Engineer: The target is carboxymuconolactone decarboxylase: MELSMDKGNKFVEETQSPESAAAWKKQLDEFAPGSSDWVVGAVFGGTYQREGLELRDRQMLNMAALAAMGGVEPQLTGHIKTAVDVAGMSKEEVAECFVHLMPYIGVPKTLAAMRCMKAALEG

The starting design is a 79-residue minibinder: SEVLRAFAELAREAKAGNDDAAIEKAQEILDMMLSDAKSLLEFVINLNEEDFDILDEIMGKLEEKKAKERGESGSSSAV

Here is the predicted structure of the unmutated complex.
């Protein structure tokens, strides 16, 4: 798998505000120095750059993983915003994703995801 | 709307201490959300944080009730 800081940085600039990007990078690097560079290079400049999945598909997978993990509401809210604002998903399609997920992740995690969906759509 | 009306009844019954009635409404809301994403979306955008707290409590009781019933009857399939 090819990793690219240049492609990763370009992706972040095209999809996120500078303030949003700085915030999560700071949080990651405070926890583990260098970890934001890993995300930029390995995720946005790596797996996101592969053919075979569109940004929309990747956002649906990310929303499912974050909802199933639970307890990561800021990250889930941000990914829902990206799905709608950048990846071209309608709010109805995001709701369909959580309807689909409910039998797999259970009611408590689905309710938490619904709170994130409300926050994302209002913000 | 039907989902928001069901929630108003859930909240009223929960505040009155009528957990069984609130749990029945919680199941109705769940069925509506699973049948129609527009119902889920309408529900989500109209609830405040207090509403979500009430819903969380009653849905937890519904899940406890279902878990007790599964322990008595067993499961026949995976999803």
């Amino acid at each position: 798998m090819e990793l690219s800081m240049d492609k990763g940085n370009k992706f972040v600039e095209e999809t996120q505000s500078p303030e949003s990007a700085a915030a999560w990078k700071k949080q990651l690097d405070e926890f583990a120095p260098g970890s934001s560079d890993w995300v930029v290079g390995a995720v946005f400049g790596g797996t996101y750059q592969r053919e075979g999945l569109e940004l929309r598909d990747r956002q649906m997978l990310n929303m499912a993983a974050l909802a199933a993990m639970g307890g990561v509401e800021p990250q889930l809210t941000g990914h829902i915003k990206t799905a709608v604002d950048v990846a071209g998903m309608s709010k109805e399609e995001v709701a369909e994703c959580f309807v689909h997920l409910m039998p797999y992740i259970g009611v408590p995690k689905t309710l938490a995801a619904m709170r994130c969906m409300k926050a994302a759509l209002e913000g | 709307s039907e989902v928001l009306r069901a929630f108003a009844e859930l909240a009223r019954e929960a505040k009155a201490g009528n957990d069984d009635a609130a749990i029945e409404k919680a199941q109705e809301i769940l069925d509506m959300m699973l049948s129609d994403a527009k119902s889920l979306l309408e529900f989500v955008i109209n609830l405040n944080e207090e509403d979500f707290d009430i819903l969380d409590e009653i849905m937890g009781k519904l899940e406890e009730k279902k878990a007790k019933e599964r322990g008595e009857s067993g499961s026949s399939s995976a999803v």

Where do they meet?

Analyst: On a helical patch of the target. Binder helices 2, 3 and 4 cover its nonpolar Ala95, Met102, Val107, Leu111 and Met114, while helix 4 forms salt bridges with its Arg115. Residues numbered above 79 are always the target's, and the others named here are the binder's. All structures and binding outcomes are computed predictions, not measurements.

Engineer: The first candidate has Ala37 to His and Phe52 to Lys. Ala37, in helix 3, rests against target Ala95 and Glu96, and Phe52, in helix 4, against Arg115. True or false: the pair weakens binding.

Analyst: True, predicted binding is weaker, so the start remains the current lead. No reliable pose emerges. Histidine may crowd the target, or lysine may repel Arg115.

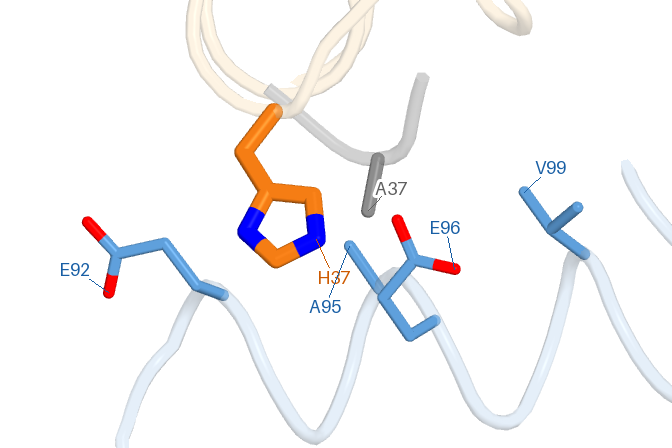
Ala37 to His, with the old side chain gray, the new one orange, and target Glu92, Ala95, Glu96 and Val99 blue. Throughout, dashed lines are the polar contacts of just the one model drawn; the text goes by what most predictions agree on, which may be fewer bonds.

Engineer: Gain, loss or no change from Ala37 to Pro with Ile45 to Leu? Ile45, also in helix 3, only grazes target Lys118 and Glu122.

Analyst: No real change is predicted, and neither is kept. Leu45 meets Lys118 and Leu121, while Pro37 just brushes Glu96, so a gain may offset a loss.

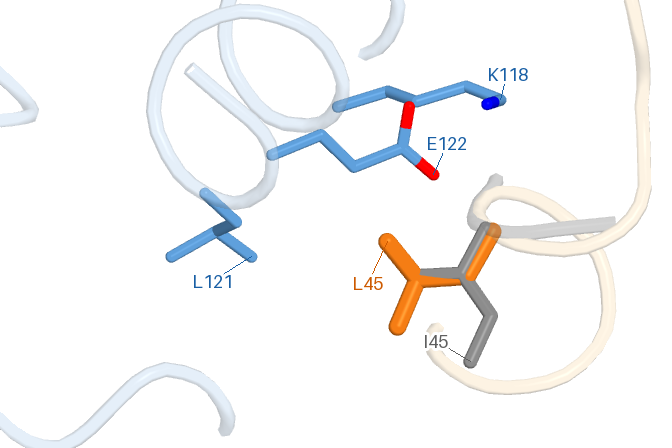
Ile45 to Leu beside target Lys118, Leu121 and Glu122.

Engineer: Is binding enhanced by changing that loosely engaged Ile45 to Trp alone?

Analyst: Yes, enhanced in the prediction, making this the current lead. Trp45 lies against target Met117, Lys118, Leu121 and Glu122, with a backbone hydrogen bond to Lys118. Its broad ring probably covers surface that isoleucine misses.

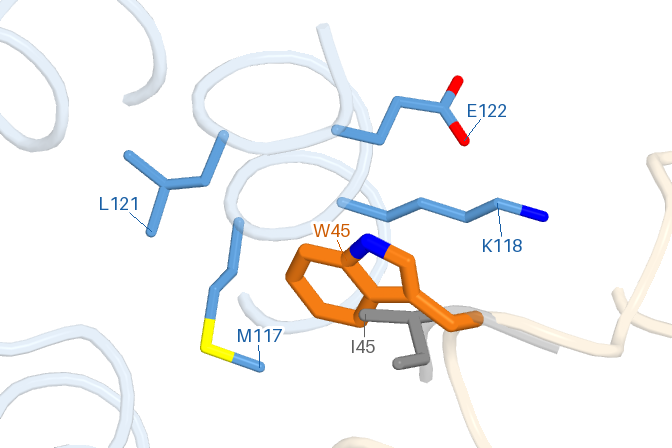
Ile45 to Trp with target Met117, Lys118, Leu121 and Glu122.

Engineer: Next come Val44 to Glu, Trp45 to Asn, Asp56 to Phe and Glu63 to Leu. Beside the tryptophan, Val44 contacts target Met114 and Lys118. In helix 4, Asp56 now skims Leu111, and Glu63 meets Val107 and Pro108. Would these raise or lower binding?

Analyst: Lower it greatly, by the prediction, so all are dropped. The binder has no dependable placement. A charge against Met114 and the loss of the ring are plausible causes, though neither is isolated.

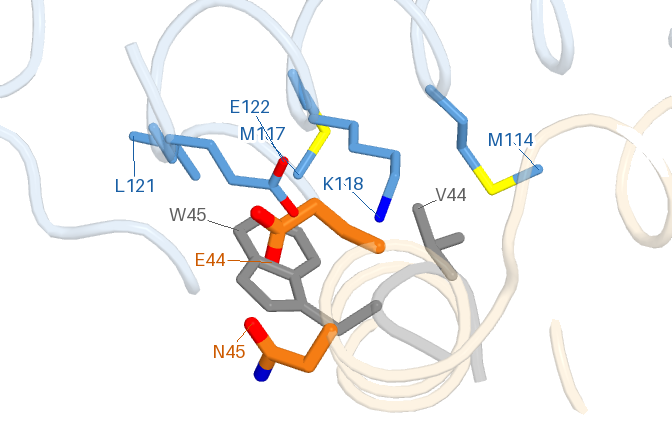
Val44 to Glu and Trp45 to Asn near target Met114, Met117, Lys118 and Leu121.

Engineer: Verdict on Trp45 to Ile with Ser76 to Glu? Trp45 covers the target's Leu121 area, while Ser76 sits in a loop without lasting contact.

Analyst: Detrimental, as modelled, so tryptophan stays. Ile45 again scarcely reaches Lys118 and Glu122, and Glu76 finds no steady partner, which points to the lost ring.

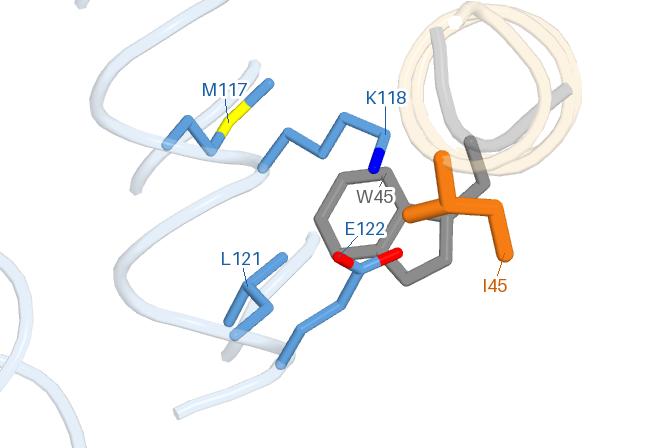
Trp45 to Ile with target Met117, Lys118, Leu121 and Glu122.

Engineer: True or false: Val44 to Ala, trimming the side chain against target Met114 and Lys118, weakens binding.

Analyst: True, computed binding is far weaker, and valine stays. The pose becomes uncertain, suggesting that this lead relies on valine's extra bulk to seat helix 3.

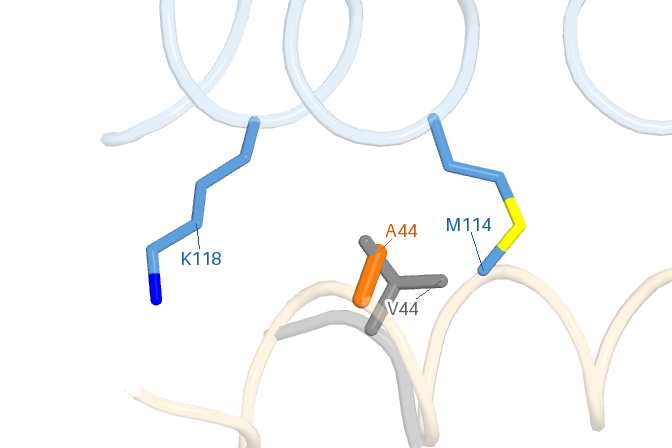
Val44 to Ala beside target Met114 and Lys118.

Engineer: Gain, loss or no change from Leu30 to Trp with Val44 to Asp? Leu30, in helix 2, touches target Met102 and Val107, and Val44 still meets Met114 and Lys118.

Analyst: A large predicted loss, so the lead holds. There is no trustworthy pose to inspect, but burying aspartate's charge against Met114 could be costly. The tryptophan's share cannot be separated here.

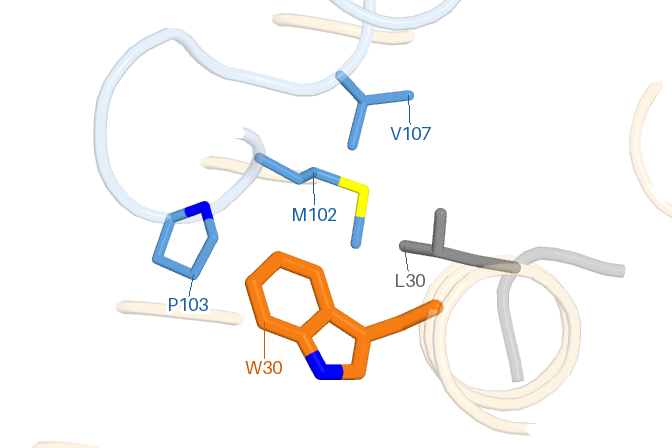
Leu30 to Trp near target Met102, Pro103 and Val107.

Engineer: Is binding enhanced by Leu40 to Met with Phe43 to Leu, both in helix 3? In this lead, Leu40 touches target Met114 and Phe43 has no consistent contact.

Analyst: Yes, predicted binding is enhanced, and both join Trp45 in the current lead. Met40 reaches Ala95, Phe98, Val99 and Met114, and Leu43 also meets Met114. The pair probably fits this nonpolar surface more closely, though neither earns the credit alone.

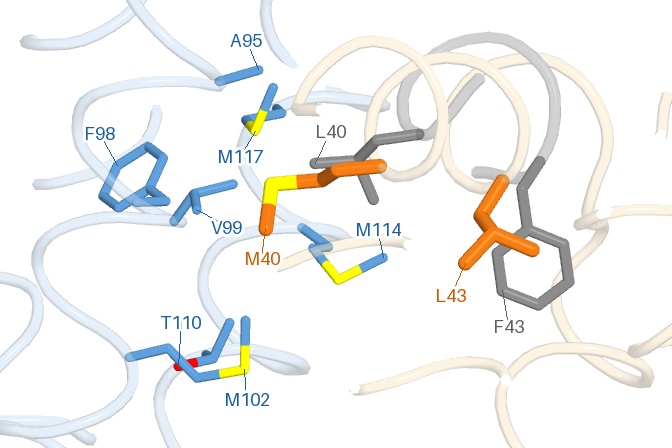
Leu40 to Met and Phe43 to Leu with target residues including Ala95, Phe98, Val99 and Met114.

Engineer: Would Ala37 to Pro alone raise or lower binding? The alanine sits against target Ala95 and Glu96.

Analyst: It is expected to lower it, so alanine stays. Proline touches the same residues, so the contacts don't explain the drop.

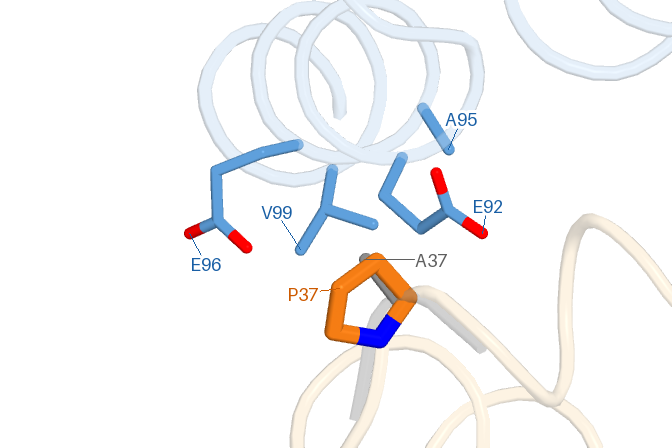
Ala37 to Pro beside target Glu92, Ala95, Glu96 and Val99.

Engineer: Verdict on Met33 to Leu, Met40 to Leu, Val44 to Ala and Trp45 to Ile together? Met33, in helix 2, contacts target Met102 and Met114, and Met40 spans the patch around Phe98. Val44 meets Met114, Met117 and Lys118, while Trp45 now rests on Lys91.

Analyst: Beneficial in the prediction, and all four enter the current lead. Leu33 keeps both contacts, Leu40 adds Met117, Ala44 touches Met114, and Ile45 makes a backbone hydrogen bond to Lys118. Ala44 and Ile45 both appear in earlier losing candidates, so their effect seems to depend on their neighbors. Perhaps helix 3 settles differently in this combination.

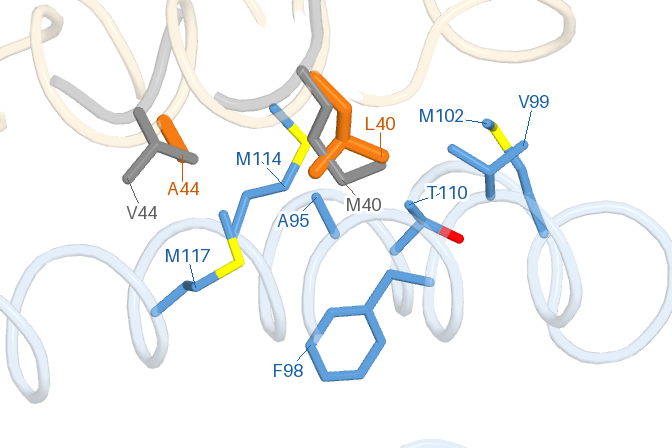
Met40 to Leu and Val44 to Ala with target residues including Phe98, Val99, Met114 and Met117.

Engineer: Now Leu10 to Met, Leu33 to Met, Asp56 to Glu and Ser76 to Gly. Leu33 touches target Met102 and Met114, and Asp56 pairs with Arg115. Leu10, in helix 1, and Ser76 lack stable contacts. True or false: binding weakens.

Analyst: False, predicted binding barely shifts, and the lead stands. Met33 keeps the same partners, Glu56 retains the salt bridge and meets Leu111, and the other two remain unengaged. The interface chemistry appears largely preserved.

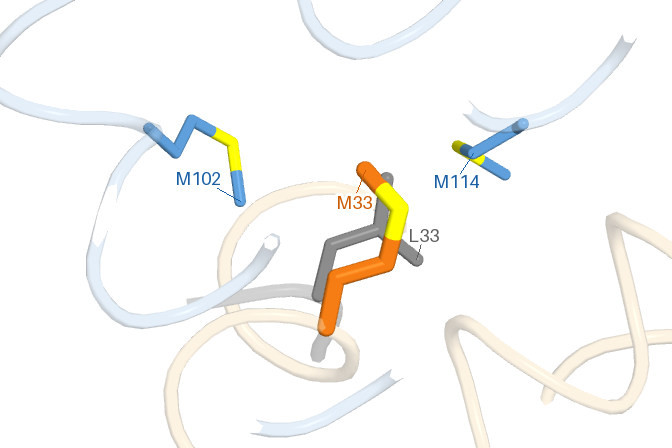
Leu33 to Met beside target Met102 and Met114.

Engineer: Gain, loss or no change from Leu41 to Met? This helix 3 leucine lies against target Lys91 and Glu92.

Analyst: A large computed loss, so leucine stays. Met41 keeps both partners and adds Met117, leaving the loss unexplained by contacts. Leucine's branched shape may matter.

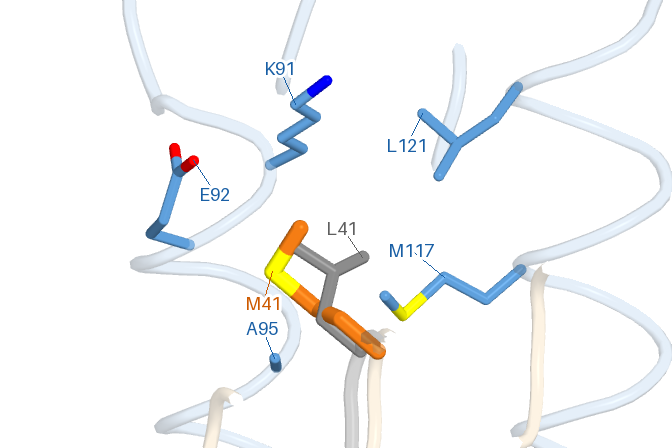
Leu41 to Met among target Lys91, Glu92, Ala95, Met117 and Leu121.

Engineer: Is binding enhanced by Leu30 to Trp alone? Leu30 currently touches just target Val107.

Analyst: No, essentially unaltered in the prediction, and it isn't kept. Trp30 reaches Met102, Gly106, Val107 and Thr110. There seems to be room for a ring, but the wider contact brings no clear benefit.

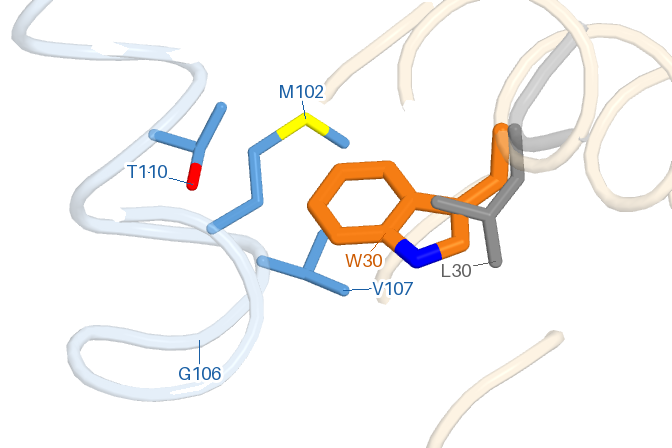
Leu30 to Trp with target Met102, Gly106, Val107 and Thr110.

Engineer: Would Leu30 to Ala with Ile45 to Gln raise or lower binding? Leu30 meets target Val107, and Ile45 has its backbone hydrogen bond to Lys118.

Analyst: Lower it sharply, as modelled, so both are dropped. Ala30 only grazes Met102, Gln45 makes glancing contacts without that bond, and Ala44 loses Met114. Helices 2 and 3 may both sit more loosely.

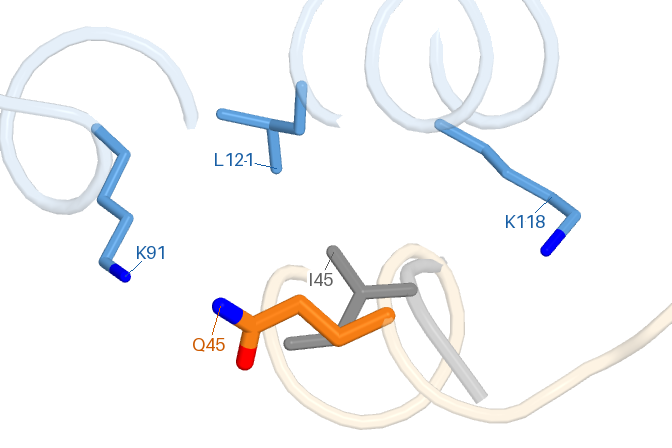
Ile45 to Gln near target Lys91, Lys118 and Leu121.

Engineer: Verdict on Leu34 to Phe, Leu43 to Tyr, Asn48 to Glu and Leu55 to Val? Leu34, in helix 2, contacts target Met102 and Pro103, and Leu43 meets Met114. Asn48, in a loop, brushes Lys118, and Leu55, in helix 4, touches Leu111.

Analyst: Strongly detrimental by prediction, and none is kept. No credible pose is found. The rings might crowd the methionines, or valine might fall short of Leu111, but no single substitution can be blamed.

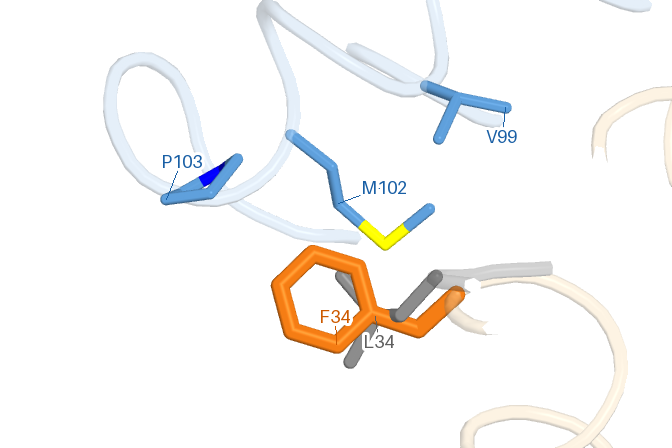
Leu34 to Phe beside target Val99, Met102 and Pro103.

Engineer: True or false: Leu33 to Phe with Phe52 to Ile weakens binding. Both old residues touch target Met114, with Leu33 also on Met102 and Phe52 on Arg115.

Analyst: True, expected binding is much weaker, and the lead is unchanged. The placement is unreliable. Adding a ring at 33 could cause crowding, while removing one at 52 could leave a gap.

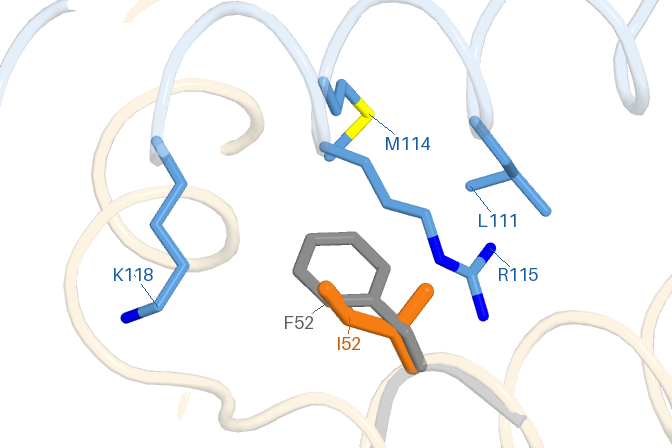
Phe52 to Ile, laid onto the earlier design's pose, with target Leu111, Met114, Arg115 and Lys118.

Engineer: Which design is best overall?

Analyst: The one differing from the start by Met33 to Leu, Phe43 to Leu and Val44 to Ala, with positions 40 and 45 back at their original residues. It has a confidently modelled interface and far better predicted binding than the start: SEVLRAFAELAREAKAGNDDAAIEKAQEILDMLLSDAKSLLELAINLNEEDFDILDEIMGKLEEKKAKERGESGSSSAV

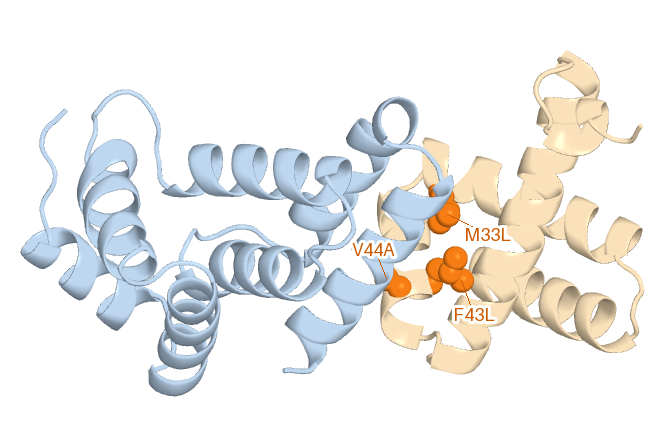
The final complex, with the target pale blue, the binder pale orange and side chains that differ from the start as orange spheres.

Engineer: What does this target want from a binder?

Analyst: The predictions favor a closely fitted nonpolar face. Binder Leu33, Leu40, Leu43, Ala44 and Phe52 surround target Met114, with Leu34 on Met102, Leu30 on Val107, and Leu55 and Met59 on Leu111. Acidic Glu49, Asp53 and Asp56 pair with target Arg115, while Ile45 and Leu47 make backbone hydrogen bonds to Lys118.

They also favor alanine at 37, leucine at 41 and nonpolar residues at 44 and 45, sized to suit their neighbors. They disfavor Pro37 and Met41 as single substitutions. Less certainly, since the evidence comes from combined substitutions, they argue against acids at 44, polar side chains at 45, new rings at 33, 34 or 43, and giving up Phe52.